# Mutating a nanobody against the Arf-GAP domain of Xenopus AGAP1

A tryptophan on a helix stood out among the mostly aliphatic residues of this site. The target was the Arf-GAP domain of Xenopus laevis Arf-GAP with GTPase, ANK repeat and PH domain-containing protein 1, and the binder was a nanobody.

Target sequence: ALALQSIRNLPGNSHCVDCDAQSPDWASLNLGALMCIECSGIHRNLGTHLSRVRSLDLDDWPPELIKVMSAIGNELANSVWEGSSQGHVKPCSESPREEKERWIRAKYEQRLFLSPLPCRD

Starting nanobody: QLQLVESGGGLVQAGGSLRLSCTASGFAPLMGWFRQGPGKEREFVASILTKVDLTYYADSVKGRFTISRDNAKNTLYLQMNSLKSEDTAVYYCATPRVILLPLLLPEEYDYWGKGTRVTVSS

Computed backbone of the complex, before any changes:
């Protein structure tokens, strides 16, 4: 319980990594990031090689998974994955699901928002 | 393009110590050390996330090796103490292009130095 709250308190974890919705409750174990329920549904469609989704509230959390999530967080994750928007506009919590899916696929499948080198927090 | 340059390798007697350095040409949020012994596959040694004090070590080096980083100099260090003959290897620093855990396998890293040789004599 306290360990899960520490995950929620990591820098950037007060808002969904992909759309800034408040109080995300879903985790990607591969990315070390928190996301809202709608973005988590989109992540499930990416495949487990890109995003293994787990609920902070509904799933059991063994210590090794807590350690993984504690190591990264949304701020660090996006310092890598959103290095440059390439002129695209990041969706907000009220954006249609289709816009969120286009952004999420461009971000993680196409790796469109990386710079040539990982750089920037 | 990210450039990684290792240094500090050499010949050392068993029980001795050696410190390896790796200078990066740019910011890398996670950096790691791998090694490849004679006739063996490249294996994970240690890694560090630069924004938190979080380090990981292979079981074979835990307690003997210490990874650290000087963020101002974009330099990664590996302090190797109590060296054994089985630590003889070419040591590589590496960084992934993205952070996509678990990051314990060489194929998960995209940028590699040329390596620095460590020979531990008995």

Every structure and outcome here was computed, and none was measured. Each step mutated the best design so far, called the template. Numbering runs sequentially along each chain rather than by an antibody scheme, and residues belong to the binder unless marked as the target's.

## Step 1: L100T

L100, in CDR3, lay against target N30, L31 and L50. If tested, L100T was expected to come out behind the template. No reliable pose emerged, perhaps because threonine was too short and polar for that patch.

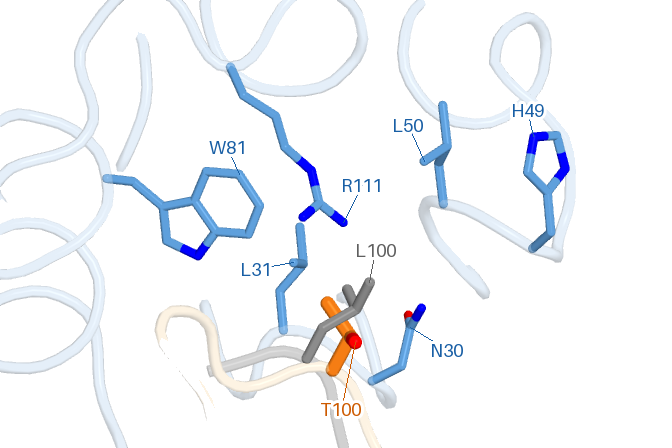
L100T, with the old side chain gray, the new one orange, and target N30, L31, H49, L50, W81 and R111 blue. Throughout, dashed lines are the polar contacts of just the one model drawn; the text follows the consensus of the predictions, so the two can differ.

## Step 2: I99L

Next came I99L, at a residue touching target I72 and L76. It hurt predicted binding. The nanobody could not be placed confidently, suggesting that side-chain shape mattered even between isomers.

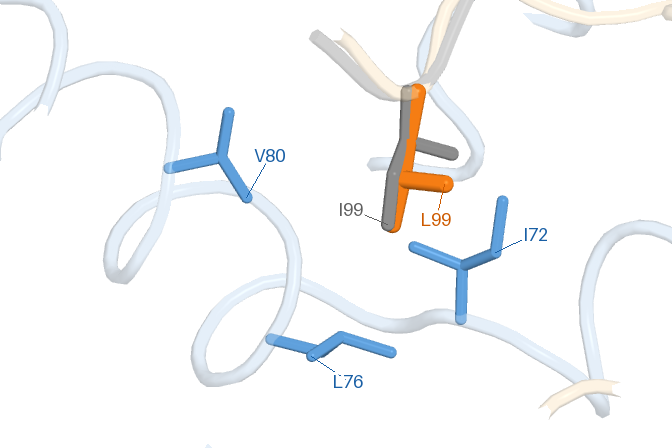
I99L beside target I72, L76 and V80.

## Step 3: A28L and P29H

In CDR1, A28 had no stable contact and P29 grazed target L76. With A28L and P29H, the nanobody was predicted to bind far more avidly, and this became the template.

L28 brushed target P118, while H29 settled against target L76 and V80. L100 gained target W81, and I99 lost target I72. The larger side chains probably helped CDR1 reach the surface, though neither mutation was tried alone.

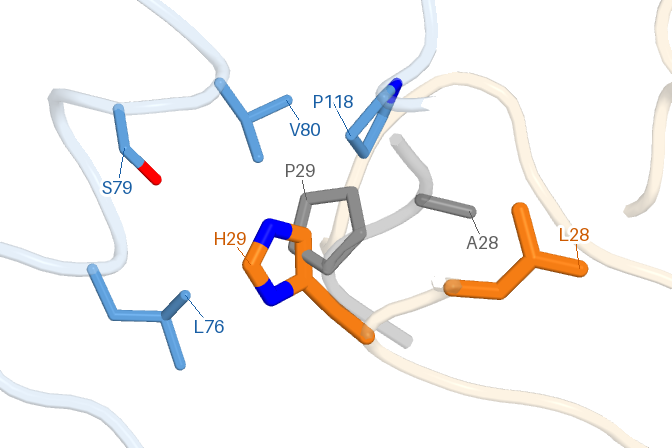
A28L and P29H with target L76, S79, V80 and P118.

## Step 4: T50R

T50 made no lasting contact with the target. The computed verdict on T50R was probably unfavorable. R50 found no partner either, and gains elsewhere, including a hydrogen bond from H29 to target S79, did not explain the result.

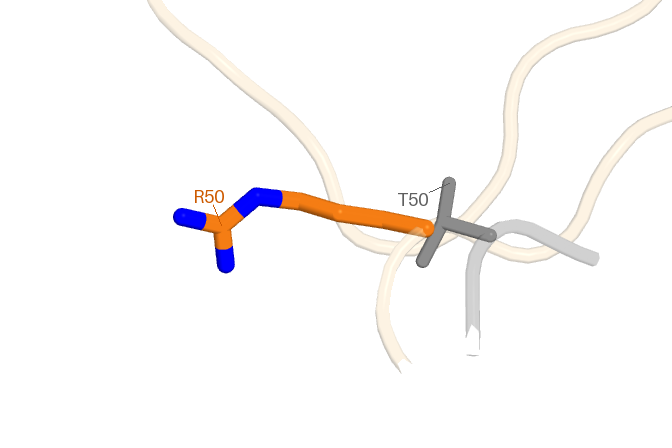
T50R, with no target residue close enough to draw.

## Step 5: I99Y

I99 now rested on target L76 alone. In a test, I99Y would have been expected to trail the template badly. Y99 reached target I72 and L76, but L100 lost target N30 and R97 lost target L117. Despite new CDR1 contacts, fitting the ring here may have disturbed its neighbors.

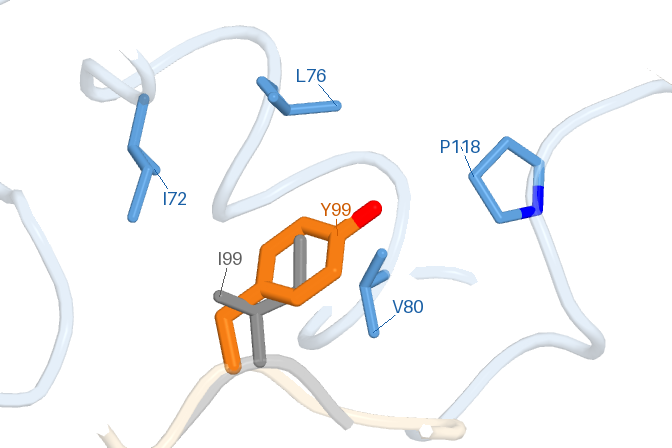
I99Y among target I72, L76, V80 and P118.

## Step 6: I99W and L101N

This pair replaced I99, on target L76, and L101, which touched target N30 and V68 and hydrogen-bonded through its backbone to the former. Predicted binding hardly changed, so the template stayed.

W99 took over target N30, L31 and L50 from L100 and also touched target W81, while L100 moved to target I72 and L76. N101 kept target V68 and hydrogen-bonded to the backbone of target L29. The swap apparently kept both hydrophobic patches covered.

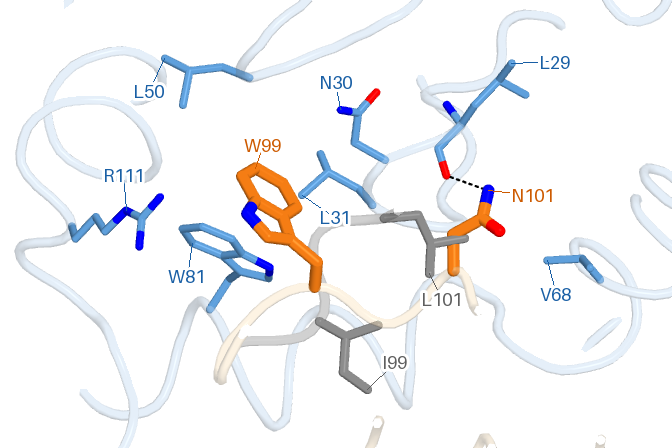
I99W and L101N with target L29, N30, L31, L50, V68, W81 and R111.

## Step 7: K51V

K51 had no consistent target partner. With K51V, the nanobody was expected to bind much as before, and the mutation was not kept. V51 only skimmed target L76 and R120, and gains and losses elsewhere may have canceled out.

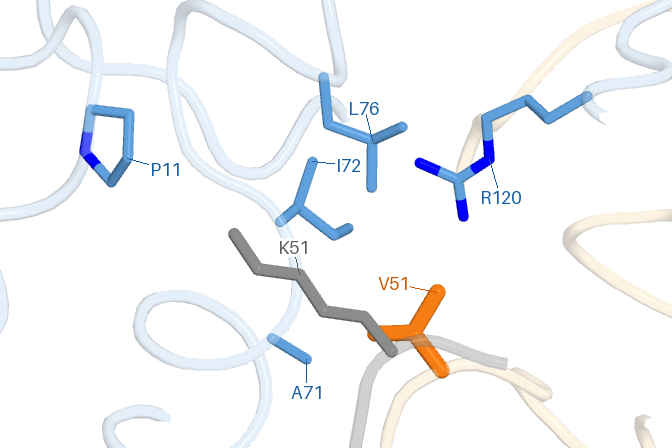
K51V near target P11, A71, I72, L76 and R120.

## Step 8: H29Y and R97Y

H29 touched target L76 and V80, while R97 lay on target L114 and L117 and hydrogen-bonded to the backbone of target S115. The prediction for the two tyrosines was strongly unfavorable.

Y29 met target L76 and R120, and Y97 spread along target L114 through L117, keeping the hydrogen bond. However, the pose shifted, separating I99 from target L76 and L100 from target W81. Those losses plausibly outweighed the gains, though neither mutation could be singled out.

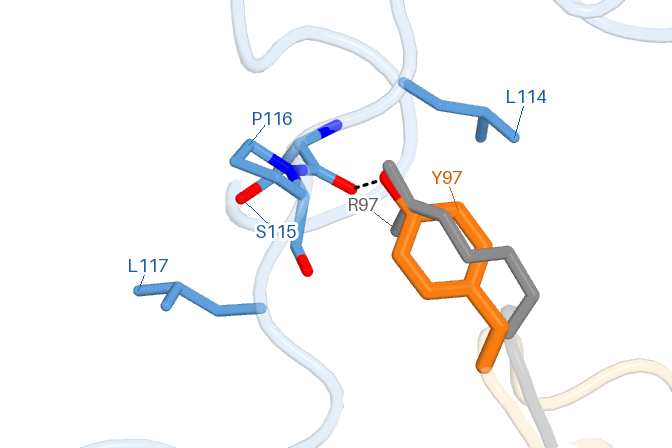
R97Y alongside target L114, S115, P116 and L117.

## Step 9: V98Y and I99W

V98 sat against target V80, W81 and L114, and I99 against target L76. If tested, the double mutant was expected to fall behind the template.

Y98 touched target W81, R111 and L114. W99 contacted target L76 and V80 and hydrogen-bonded to the backbone of target L31. H29, L54 and R97 each lost a partner, so the adjacent rings may have crowded the interface.

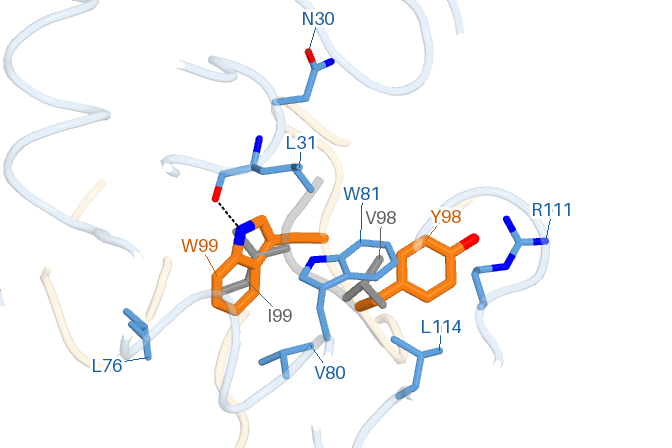
V98Y and I99W with target N30, L31, L76, V80, W81, R111 and L114.

## Step 10: V98L and L101F

Then came mutations at V98, on target V80, W81 and L114, and at L101, on target N30 and V68. Together they hurt predicted binding severely. There was no trustworthy pose to show why, and this step alone could not separate their effects.

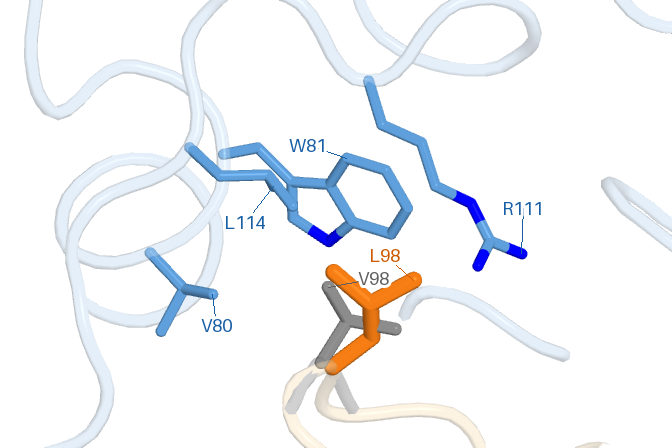
V98L beside target V80, W81, R111 and L114.

## Step 11: L101F

L101, still against target N30 and V68, was now mutated alone. With L101F, the nanobody was predicted to bind more tightly, and it became the template. That pointed to V98L as the liability in step 10.

F101 kept the backbone-to-backbone hydrogen bond with target N30, but its ring showed no steady packing. The benefit may have been indirect: although some contacts were lost elsewhere, I99 gained target I72 and V80, plus a backbone hydrogen bond to target W81.

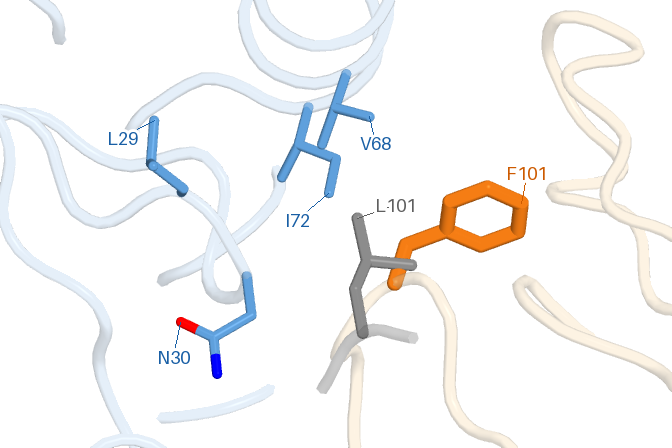
L101F near target L29, N30, V68 and I72.

## Step 12: R97V and V98L

R97 leaned on target L114, and V98 on target W81, R111 and L114. The computed effect of the pair was highly unfavorable. Once again a design containing V98L could not be placed reliably, which suggested little room at position 98, although R97V may have contributed.

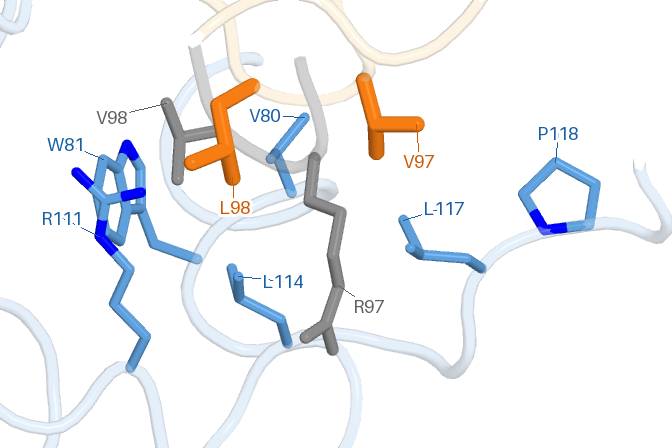
R97V and V98L with target V80, W81, R111, L114, L117 and P118.

## Step 13: L100R and F101T

L100 contacted target N30, L31 and W81, while F101 paired its backbone with that of target N30. Put to a test, this variant was expected to finish far behind the template. No dependable pose resulted. Burying arginine's charge could have been costly, as could losing the phenylalanine.

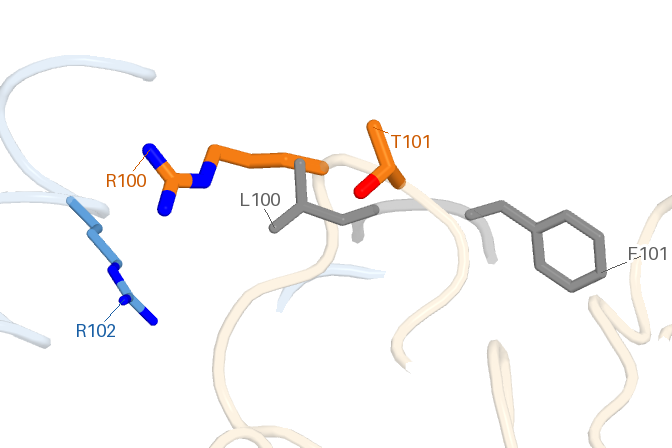
L100R and F101T near target R102, with the old binder laid onto the new pose.

## Step 14: L100M

Next was L100M, at the same leucine on target N30, L31 and W81. It helped predicted binding and was carried forward.

M100 kept those partners and added target L50, probably because methionine offered extra reach and flexibility while staying nonpolar. F27 and H29 also met target C119, with F27 forming a backbone-to-backbone hydrogen bond to it.

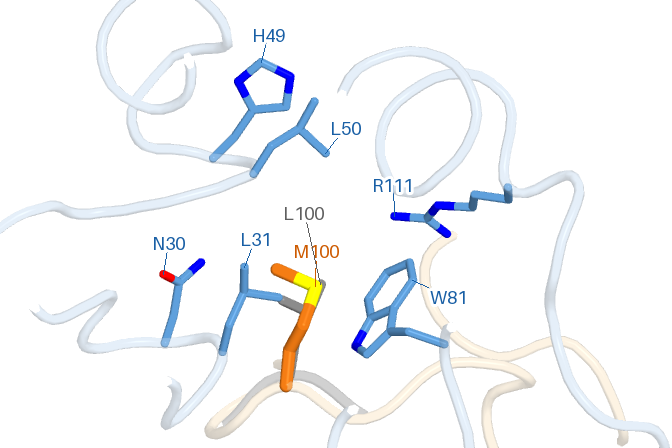
L100M among target N30, L31, H49, L50, W81 and R111.

## Step 15: L104R

L104 had no persistent target contact. With L104R, the nanobody was predicted to bind less avidly. R104 stayed off the target too, but contacts rearranged elsewhere, with F27 losing target C119 and L2 trading target L117 for it. An indirect effect on loop shape was one possible cause.

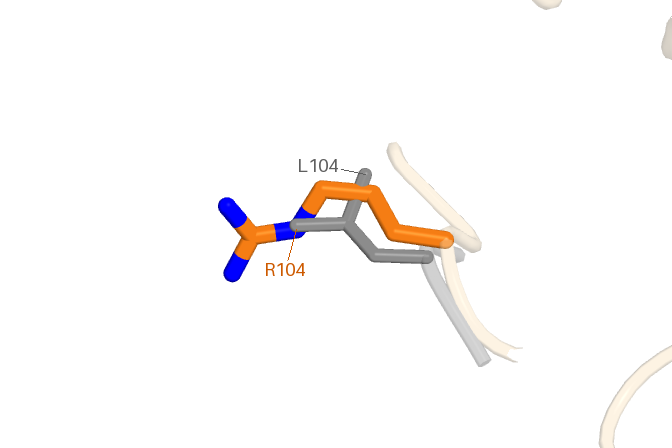
L104R, with no target residue within drawing distance.

## Step 16: F101L

F101 by now touched target V68 as well as bonding to the backbone of target N30. The prediction for restoring leucine was strongly unfavorable.

L101 kept both interactions and added target I72, yet F27 lost target C119 and L28 lost target L117. As in step 11, phenylalanine seemed to matter through how the rest of the nanobody sat.

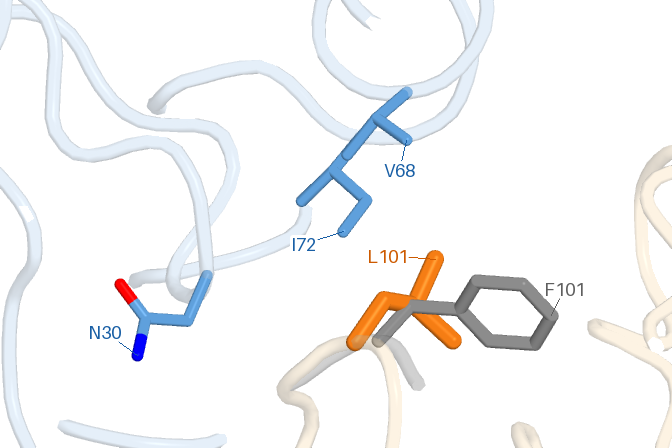
F101L beside target N30, V68 and I72.

## The resulting design

The best design came from step 14 and carried A28L, P29H, L100M and L101F. It was predicted to bind far better than the start, with a confidently modelled interface.

Final sequence: QLQLVESGGGLVQAGGSLRLSCTASGFLHLMGWFRQGPGKEREFVASILTKVDLTYYADSVKGRFTISRDNAKNTLYLQMNSLKSEDTAVYYCATPRVIMFPLLLPEEYDYWGKGTRVTVSS

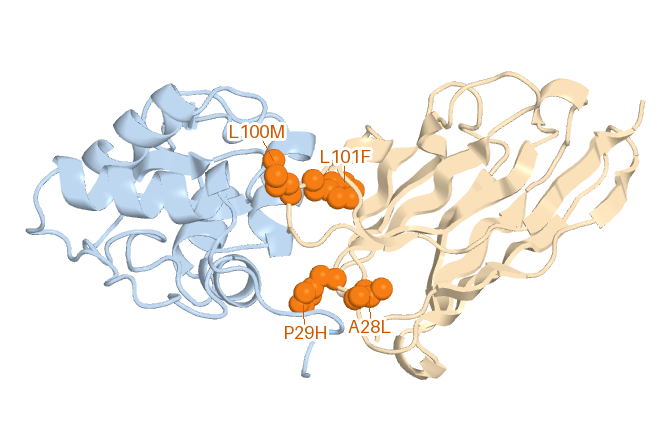
The final complex, with the target pale blue, the binder pale orange, and side chains that differ from the start as orange spheres.

## What this target wanted

The predictions favored a hydrophobic CDR3 stretch with specific shapes. Compact V98 sat on target W81, R111 and L114, beta-branched I99 on target I72, L76 and V80, and flexible M100 on target N30, L31, L50 and W81. Aromatic F101 lay by target V68, its backbone bonded to target N30. In CDR1, the larger L28 and H29 were favored as a pair, covering target L76 and L117 through C119.

The predictions argued against threonine at 100, leucine or tyrosine at 99, leucine at 98 alongside F101, and arginine at 104 and probably at 50. Paired aromatics at 29 and 97 or at 98 and 99 also fared poorly, as did L100R with F101T. Extra contacts at a mutated residue were a poor guide unless the rest of the interface held together.